# Nanobody edits against a Hahella protein required for attachment to host cells

The target was the protein required for attachment to host cells from Hahella, or possibly one domain of it.

Target sequence: MTTWVLAADTTHARLFSCDTPKGALQELETLTHPINRLMEQKIVSDRNGGMMNGSGNHSYGEADRKKHEEVERFAKRVNERLNEGLNKKQYDKLYILSEPTFLGVLRRQMNSNVRHCVAAEVDKNLTVHPVKDIRGHLPDYL

Starting nanobody, numbered sequentially along the chain: QVQLVESGGGLVQVGGSLRLSCVVSGSTLIFPLMGWYRQAPGKRREMVADIIIGEPPNYAGSVKGRFTISRDNAKKTSYLQMNNVKPEDTGVYYCRLGLGGGYWGQGTQVTVSS

This is the structural model for those sequences.
């Protein structure tokens, strides 16, 4: 019986495994949001004369829409990784610790098979915390 | 430590209604799965209803259309509304969180009398 733990926000997703119910977490991998692509898009827009006046009141809405699209795309990558792991039988129980807004996006996109493996969630952003601190937010018995 | 406290059980007449509640305390965890099970005397514990965040409720065939499960995530509470109860609904009703060997309450007795 293998448990996976996901600690995520809109920029990073850290994935851990635990092979025993009371064991320490072992870090498997980190997925990184493509923030550089979004930032490069903003830089190019600014260099072309800043705010493009063709759509006057749309400059803020356009940046927000692109940010939402990138968050949606990152959540999709995270969910695909969780689904891949489940299909390969790499876990049968999942805990998610996530920044609250990102948690909502993850839930909305999550397929039923993965969703049925989620034992509990923590709606806190712990992605930059040490692994021991992350473990401490989970039940003693996984 | 996670604690589940069921309430709302008791005596109810055939055709009547009863509302069970389950309050989760002792944890800041969010449990996507909340459910209700029951055990009649001499029988195995059986699923009655469950609800997973983001999915429609699921019901045992014997209670579909008569029972309704709901949840209040802010209050960490699960509800089972039992309508048009039948004698076969008699048993101990257990609240459940999580998968497999998850967390269980101690149960609340429901007795349906004529």
């Amino acid at each position: 019986m293998t448990t996976w733990v996901l600690a995520a926000d809109t920029t990073h997703a850290r994935l851990f495994s635990c092979d025993t119910p009371k064991g320490a977490l072992q870090e498997l991998e980190t997925l990184t949001h493509p923030i550089n692509r979004l930032m490069e898009q903003k830089i190019v827009s600014d260099r072309n004369g800043g705010m493009m006046n063709g759509s006057g009141n749309h400059s803020y809405g356009e940046a927000d829409r692109k940010k939402h699209e990138e968050v949606e795309r990152f959540a999709k990558r995270v969910n695909e990784r969780l689904n891949e792991g489940l299909n390969k039988k790499q876990y049968d129980k999942l805990y998610i610790l996530s920044e609250p807004t990102f948690l909502g996006v993850l839930r909305r996109q999550m397929n039923s098979n993965v969703r049925h493996c989620v034992a509990a969630e923590v709606d806190k952003n712990l992605t930059v915390h040490p692994v021991k601190d992350i473990r401490g937010h989970l039940p003693d018995y996984l | 430590q996670v604690q589940l406290v069921e309430s709302g059980g008791g005596l109810v007449q055939v055709g009547g209604s009863l509302r069970l509640s389950c309050v989760v305390s002792g944890s800041t965890l969010i449990f996507p799965l909340m459910g209700w099970y029951r055990q009649a005397p001499g029988k195995r514990r059986e699923m009655v209803a469950d609800i997973i965040i983001g999915e429609p409720p699921n019901y045992a065939g014997s209670v579909k259309g008569r029972f309704t499960i709901s949840r209040d995530n802010a209050k960490k509470t699960s509800y089972l509304q039992m309508n048009n109860v039948k004698p076969e609904d008699t048993g101990v009703y257990y609240c459940r969180l999580g998968l497999g060997g998850g967390y269980w309450g101690q149960g609340t007795q429901v007795t349906v009398s004529s």

All structures and effects described here were computed, and none was measured by experiment.

## Positions 30 and 52 in CDR1 and CDR2

The first mutant carried I30S. In CDR1, I30 rested against the target's E121 and D123, and its backbone was hydrogen-bonded to that of E121. The edit was predicted to be damaging relative to the starting design. No reliable binding mode emerged, which suggested that a small polar side chain could not replace the packing of isoleucine, even beside acidic residues.

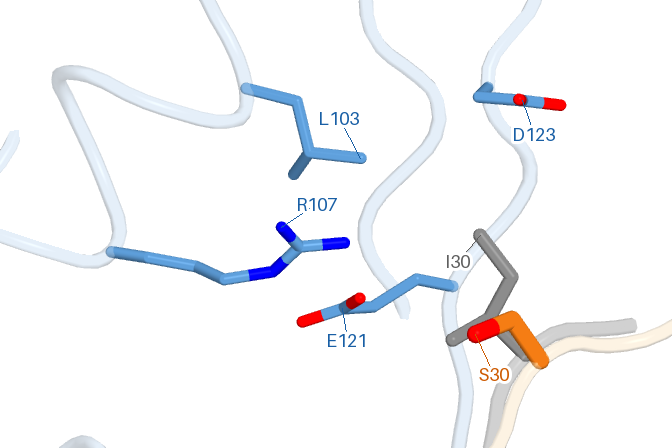
I30S near target L103, R107, E121 and D123, with the old side chain in gray, the new one in orange and the target's residues in blue. Each close-up shows one of several predicted models, with close polar atoms joined by dashes; the text goes by what most predictions agree on, which may be fewer bonds.

I52Y replaced a CDR2 isoleucine that lay against R115 and H116 in a target helix. This mutant outperformed the starting design in silico and became the running best. Y52 kept the contact with R115 but not with H116. The binder's I53 now reached target R107, while its E55 lost hydrogen bonds to target S112 and H116. A tyrosine ring can lie flat along an arginine, and this, with the new I53 contact, may have outweighed the losses.

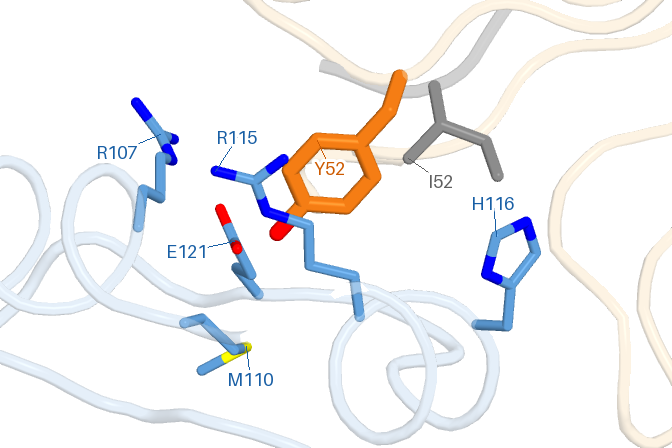
I52Y with target R107, M110, R115, H116 and E121.

I30L exchanged the isoleucine touching target E121 and D123 for its isomer. It underperformed the running best by a wide margin in silico, and the complex could not be modelled with confidence. Since the two side chains are similar in size and hydrophobicity, shape was the likely cause: isoleucine branches next to the backbone, and leucine one carbon farther out.

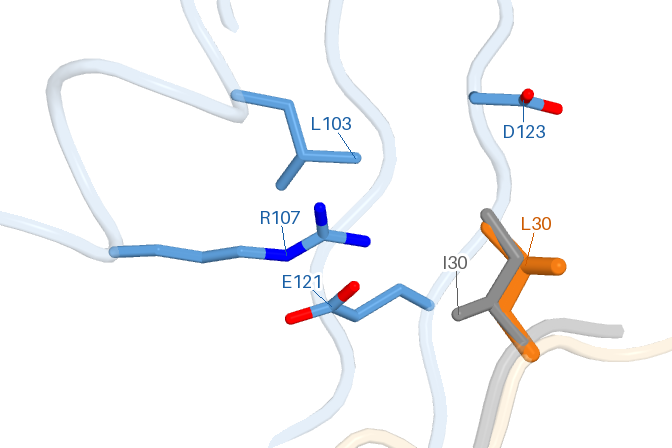
I30L beside target L103, R107, E121 and D123.

Y52F removed the hydroxyl from the ring that leaned on target R115, and was expected to hurt. F52 lay against H116 instead. The binder's E55 regained its hydrogen bond to H116, and its L99 moved from H116 to target C117 and A119. The hydroxyl therefore seemed to help position the ring, and Y52 was retained.

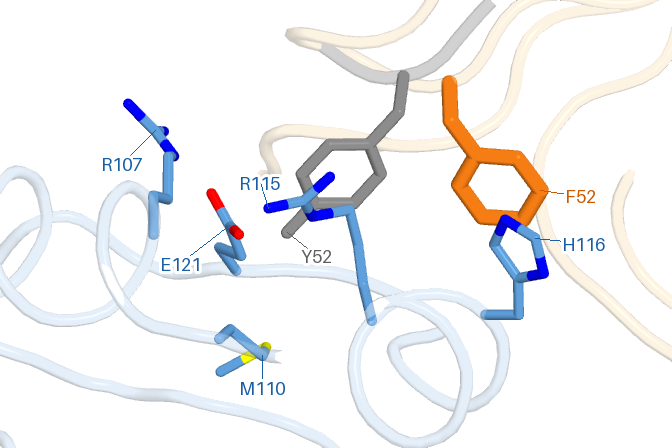
Y52F among target R107, M110, R115, H116 and E121.

## Position 32 in CDR1

P32F put a large aromatic ring in place of a proline nestled against V118, A120 and E121 of a target loop. The edit was predicted to be severely damaging. The mutant had no dependable placement on the target, perhaps because phenylalanine needed more room and lacked the backbone restraint of proline.

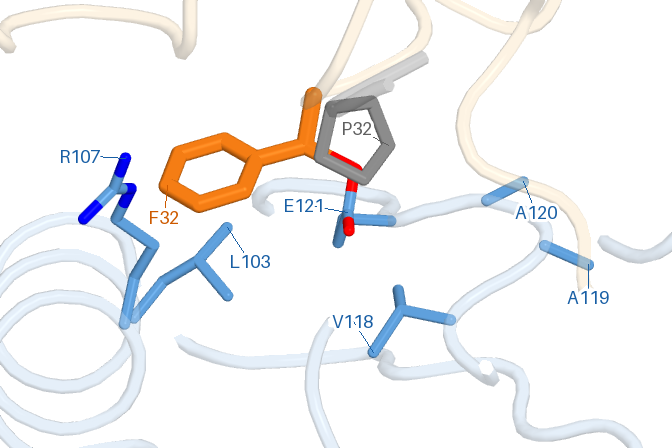
P32F with target L103, R107 and V118 to E121.

P32D introduced a short acidic side chain at the same contact with target V118, A120 and E121. It was expected to hurt greatly, and again the binding mode was uncertain. A carboxylate would be poorly suited to nonpolar neighbours and a nearby glutamate. Taken together, the two edits pointed to a need for proline's compact, rigid, uncharged ring.

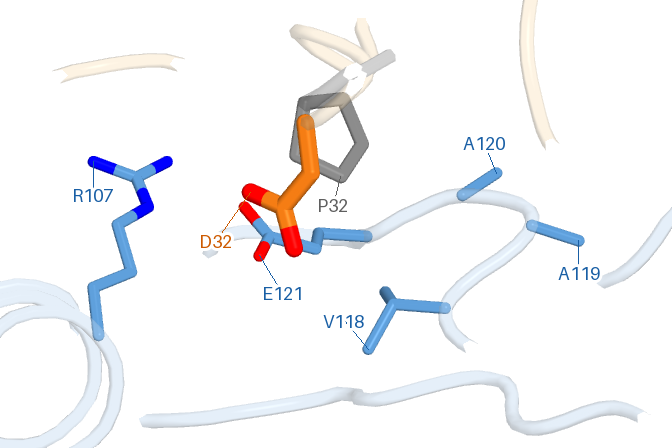
P32D laid onto the earlier design's pose, with target R107 and V118 to E121.

## CDR2 and position 103 in CDR3

I53V shortened, by one carbon, the CDR2 side chain that sat against R107 in a target helix. The mutant underperformed the running best in silico. V53 still touched R107, so the contacts alone did not explain the decline, although valine may have covered less of the arginine's aliphatic stem.

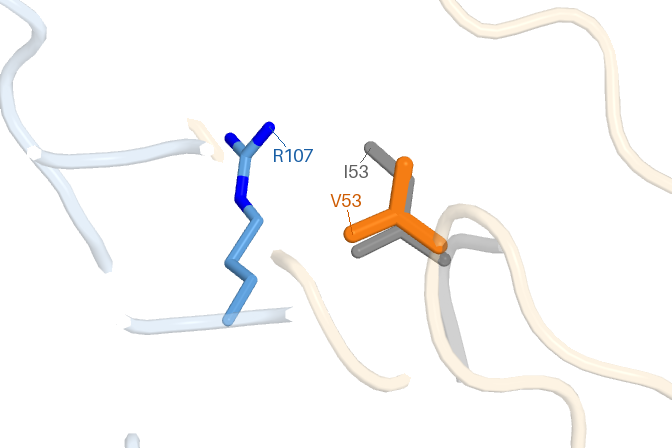
I53V next to target R107.

I53E placed a negative charge where isoleucine had met target R107. It was predicted to be damaging. No trustworthy complex was obtained, and so there was no evidence of a salt bridge. Nonpolar contact with this arginine appeared to matter more than complementing its charge.

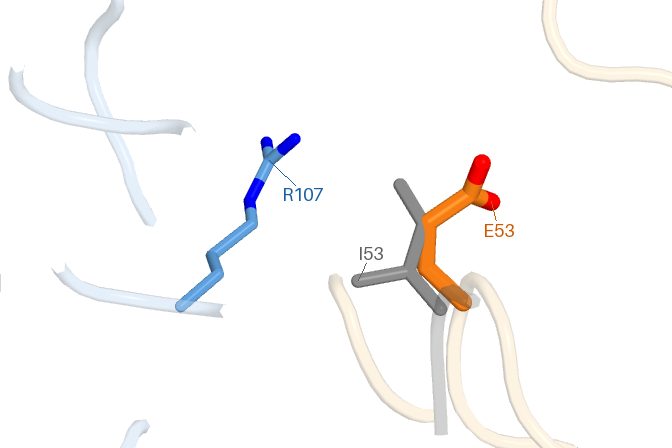
I53E and target R107.

In Y103M, methionine replaced a CDR3 tyrosine that only grazed target P139. The edit was predicted to be tolerated, with essentially no change from the running best, and was not carried forward. M103 made no consistent contact with the target, as might be expected of a position at the rim of the interface.

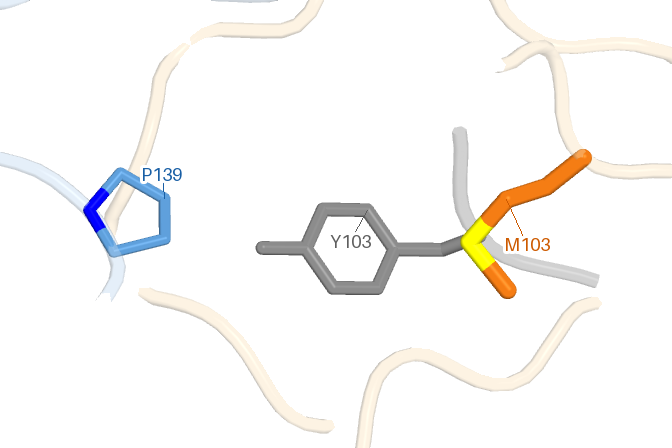
Y103M near target P139.

I53S substituted a small polar residue for the isoleucine lying on target R107. This edit was expected to hurt. S53 lost R107 and merely brushed target R115. Elsewhere, the binder's Y52 and E55 picked up contacts with target H116, and its L99 with C117, but these apparently did not compensate. All three replacements were consistent with a need for a sizeable hydrophobic side chain at position 53.

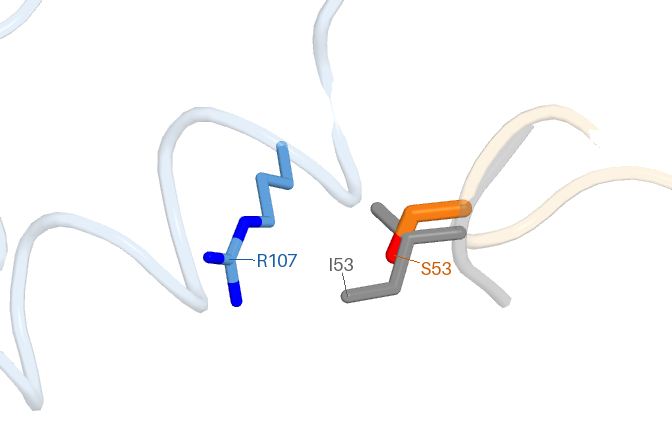
I53S beside target R107.

Y52V traded the aromatic ring on target R115 for a small branched side chain. In silico, the mutant underperformed the running best. Its position on the target was poorly defined, plausibly because valine offered neither the broad face nor the hydroxyl of tyrosine.

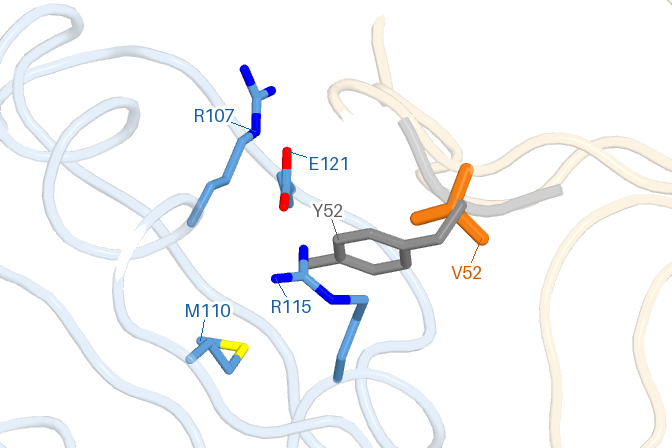
Y52V with target R107, M110, R115 and E121.

E55W replaced a CDR2 glutamate that both packed against target R115 and formed a salt bridge with it. The edit was predicted to be highly advantageous, and the mutant, now I52Y+E55W, became the running best. W55 lay against target R108 and R115 and made a hydrogen bond to the backbone of R107. An indole provides a wide surface for arginine side chains as well as an NH donor, and these were probably worth more than the salt bridge, an interaction that water weakens at a protein surface.

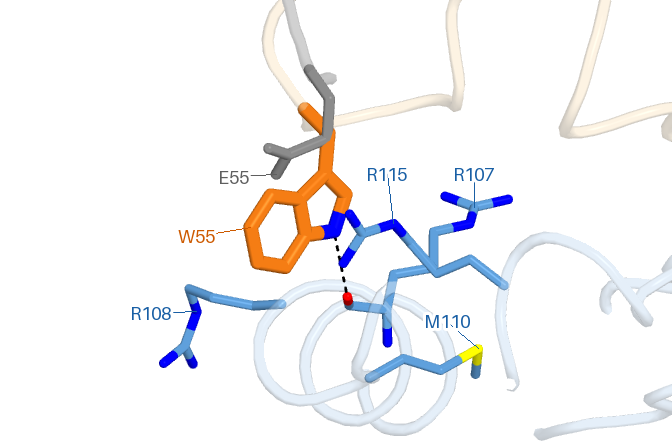
E55W among target R107, R108, M110 and R115.

## CDR1 and CDR3 along the target loop

I30R brought a positive charge to the CDR1 position where isoleucine rested on target E121 and D123. It was expected to hurt substantially. R30 kept the backbone hydrogen bond and packing with E121 and formed a salt bridge with D123, while the binder's Y52 gained contact with target R107. However, R30 also came close to the positive charge of R107. Repulsion may have added to the cost of losing isoleucine's shape.

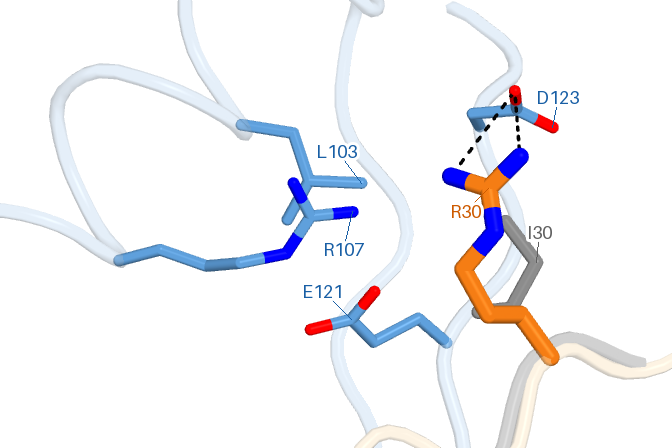
I30R with target L103, R107, E121 and D123.

I30N put a polar amide into the same contact with target E121 and D123. This mutant fell far short of the running best in silico. N30 preserved the backbone bond and packing with E121 but no longer reached D123, and the binder's G101 gained a backbone hydrogen bond to target K93. Keeping the backbone pairing was evidently not enough. The replacements at position 30 together implied a need for both the hydrophobicity and the branching of isoleucine.

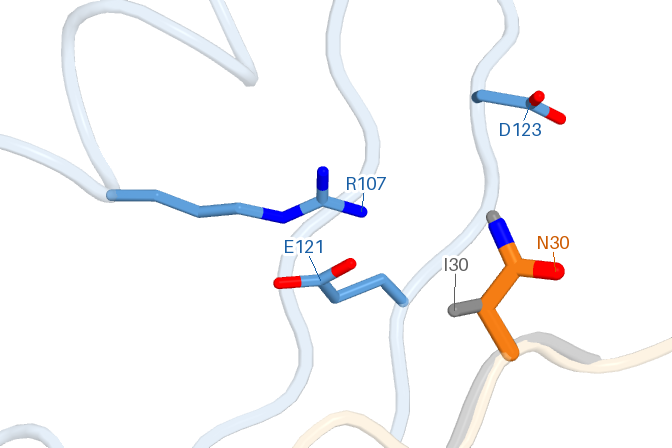
I30N near target R107, E121 and D123.

L99G removed a CDR3 side chain that leaned on target H116. The edit was expected to help and was carried forward. G99 formed a backbone-to-backbone hydrogen bond with target V118, and the neighbouring G100 formed one with H116. The small size and flexibility of glycine probably let CDR3 approach closely enough to pair with the target's main chain.

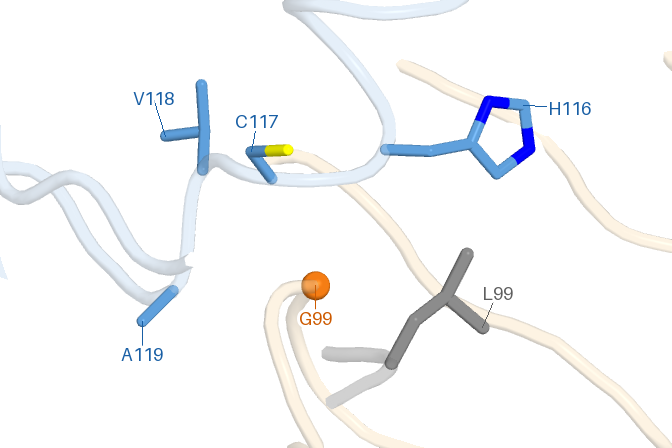
L99G alongside target H116, C117, V118 and A119.

## The interface as a whole

The best design overall was I52Y+E55W+L99G. It greatly outperformed the starting nanobody in silico, and its interface was predicted with confidence.

Final sequence: QVQLVESGGGLVQVGGSLRLSCVVSGSTLIFPLMGWYRQAPGKRREMVADIYIGWPPNYAGSVKGRFTISRDNAKKTSYLQMNNVKPEDTGVYYCRLGGGGGYWGQGTQVTVSS

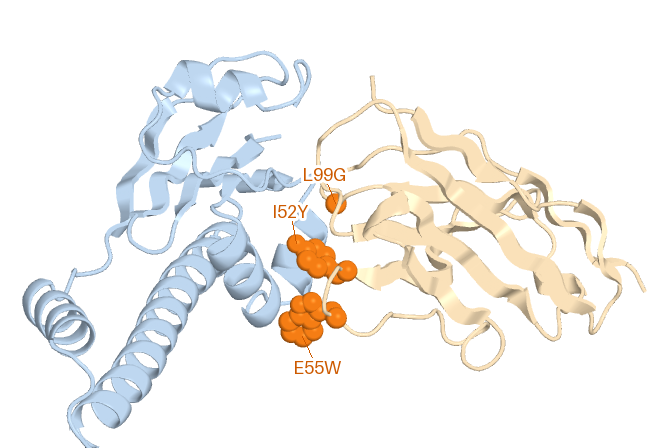
The final complex, with the target in pale blue, the binder in pale orange and the side chains that differ from the start as orange spheres.

In this model, CDR1 residues L29 to P32 covered the target loop from V118 to D123, with L29 also reaching P139. The binder's L33 packed against target H116, and its D50 was hydrogen-bonded to the same histidine. Y52 lay on target R115 and V118 and made a hydrogen bond to E121, which offered a possible reason for the preference over phenylalanine. In CDR3, the G100 backbone also bonded to target K93.

Along the target loop, the predictions favored isoleucine at binder position 30 and proline at 32, and disfavored every replacement tried, even the conservative I30L. Against the helical arginines R107, R108 and R115, they favored aromatic and hydrophobic surfaces: tyrosine with its hydroxyl at 52, isoleucine at 53 and tryptophan at 55. Glycine at 99 was preferred to leucine, apparently because it allowed backbone pairing with target H116 and V118, whereas position 103 seemed to matter little. The predictions argued against shrinking the side chains at 52 and 53, and against relying on charge complementarity at 30, 53 or 55, where well-fitted uncharged residues did better.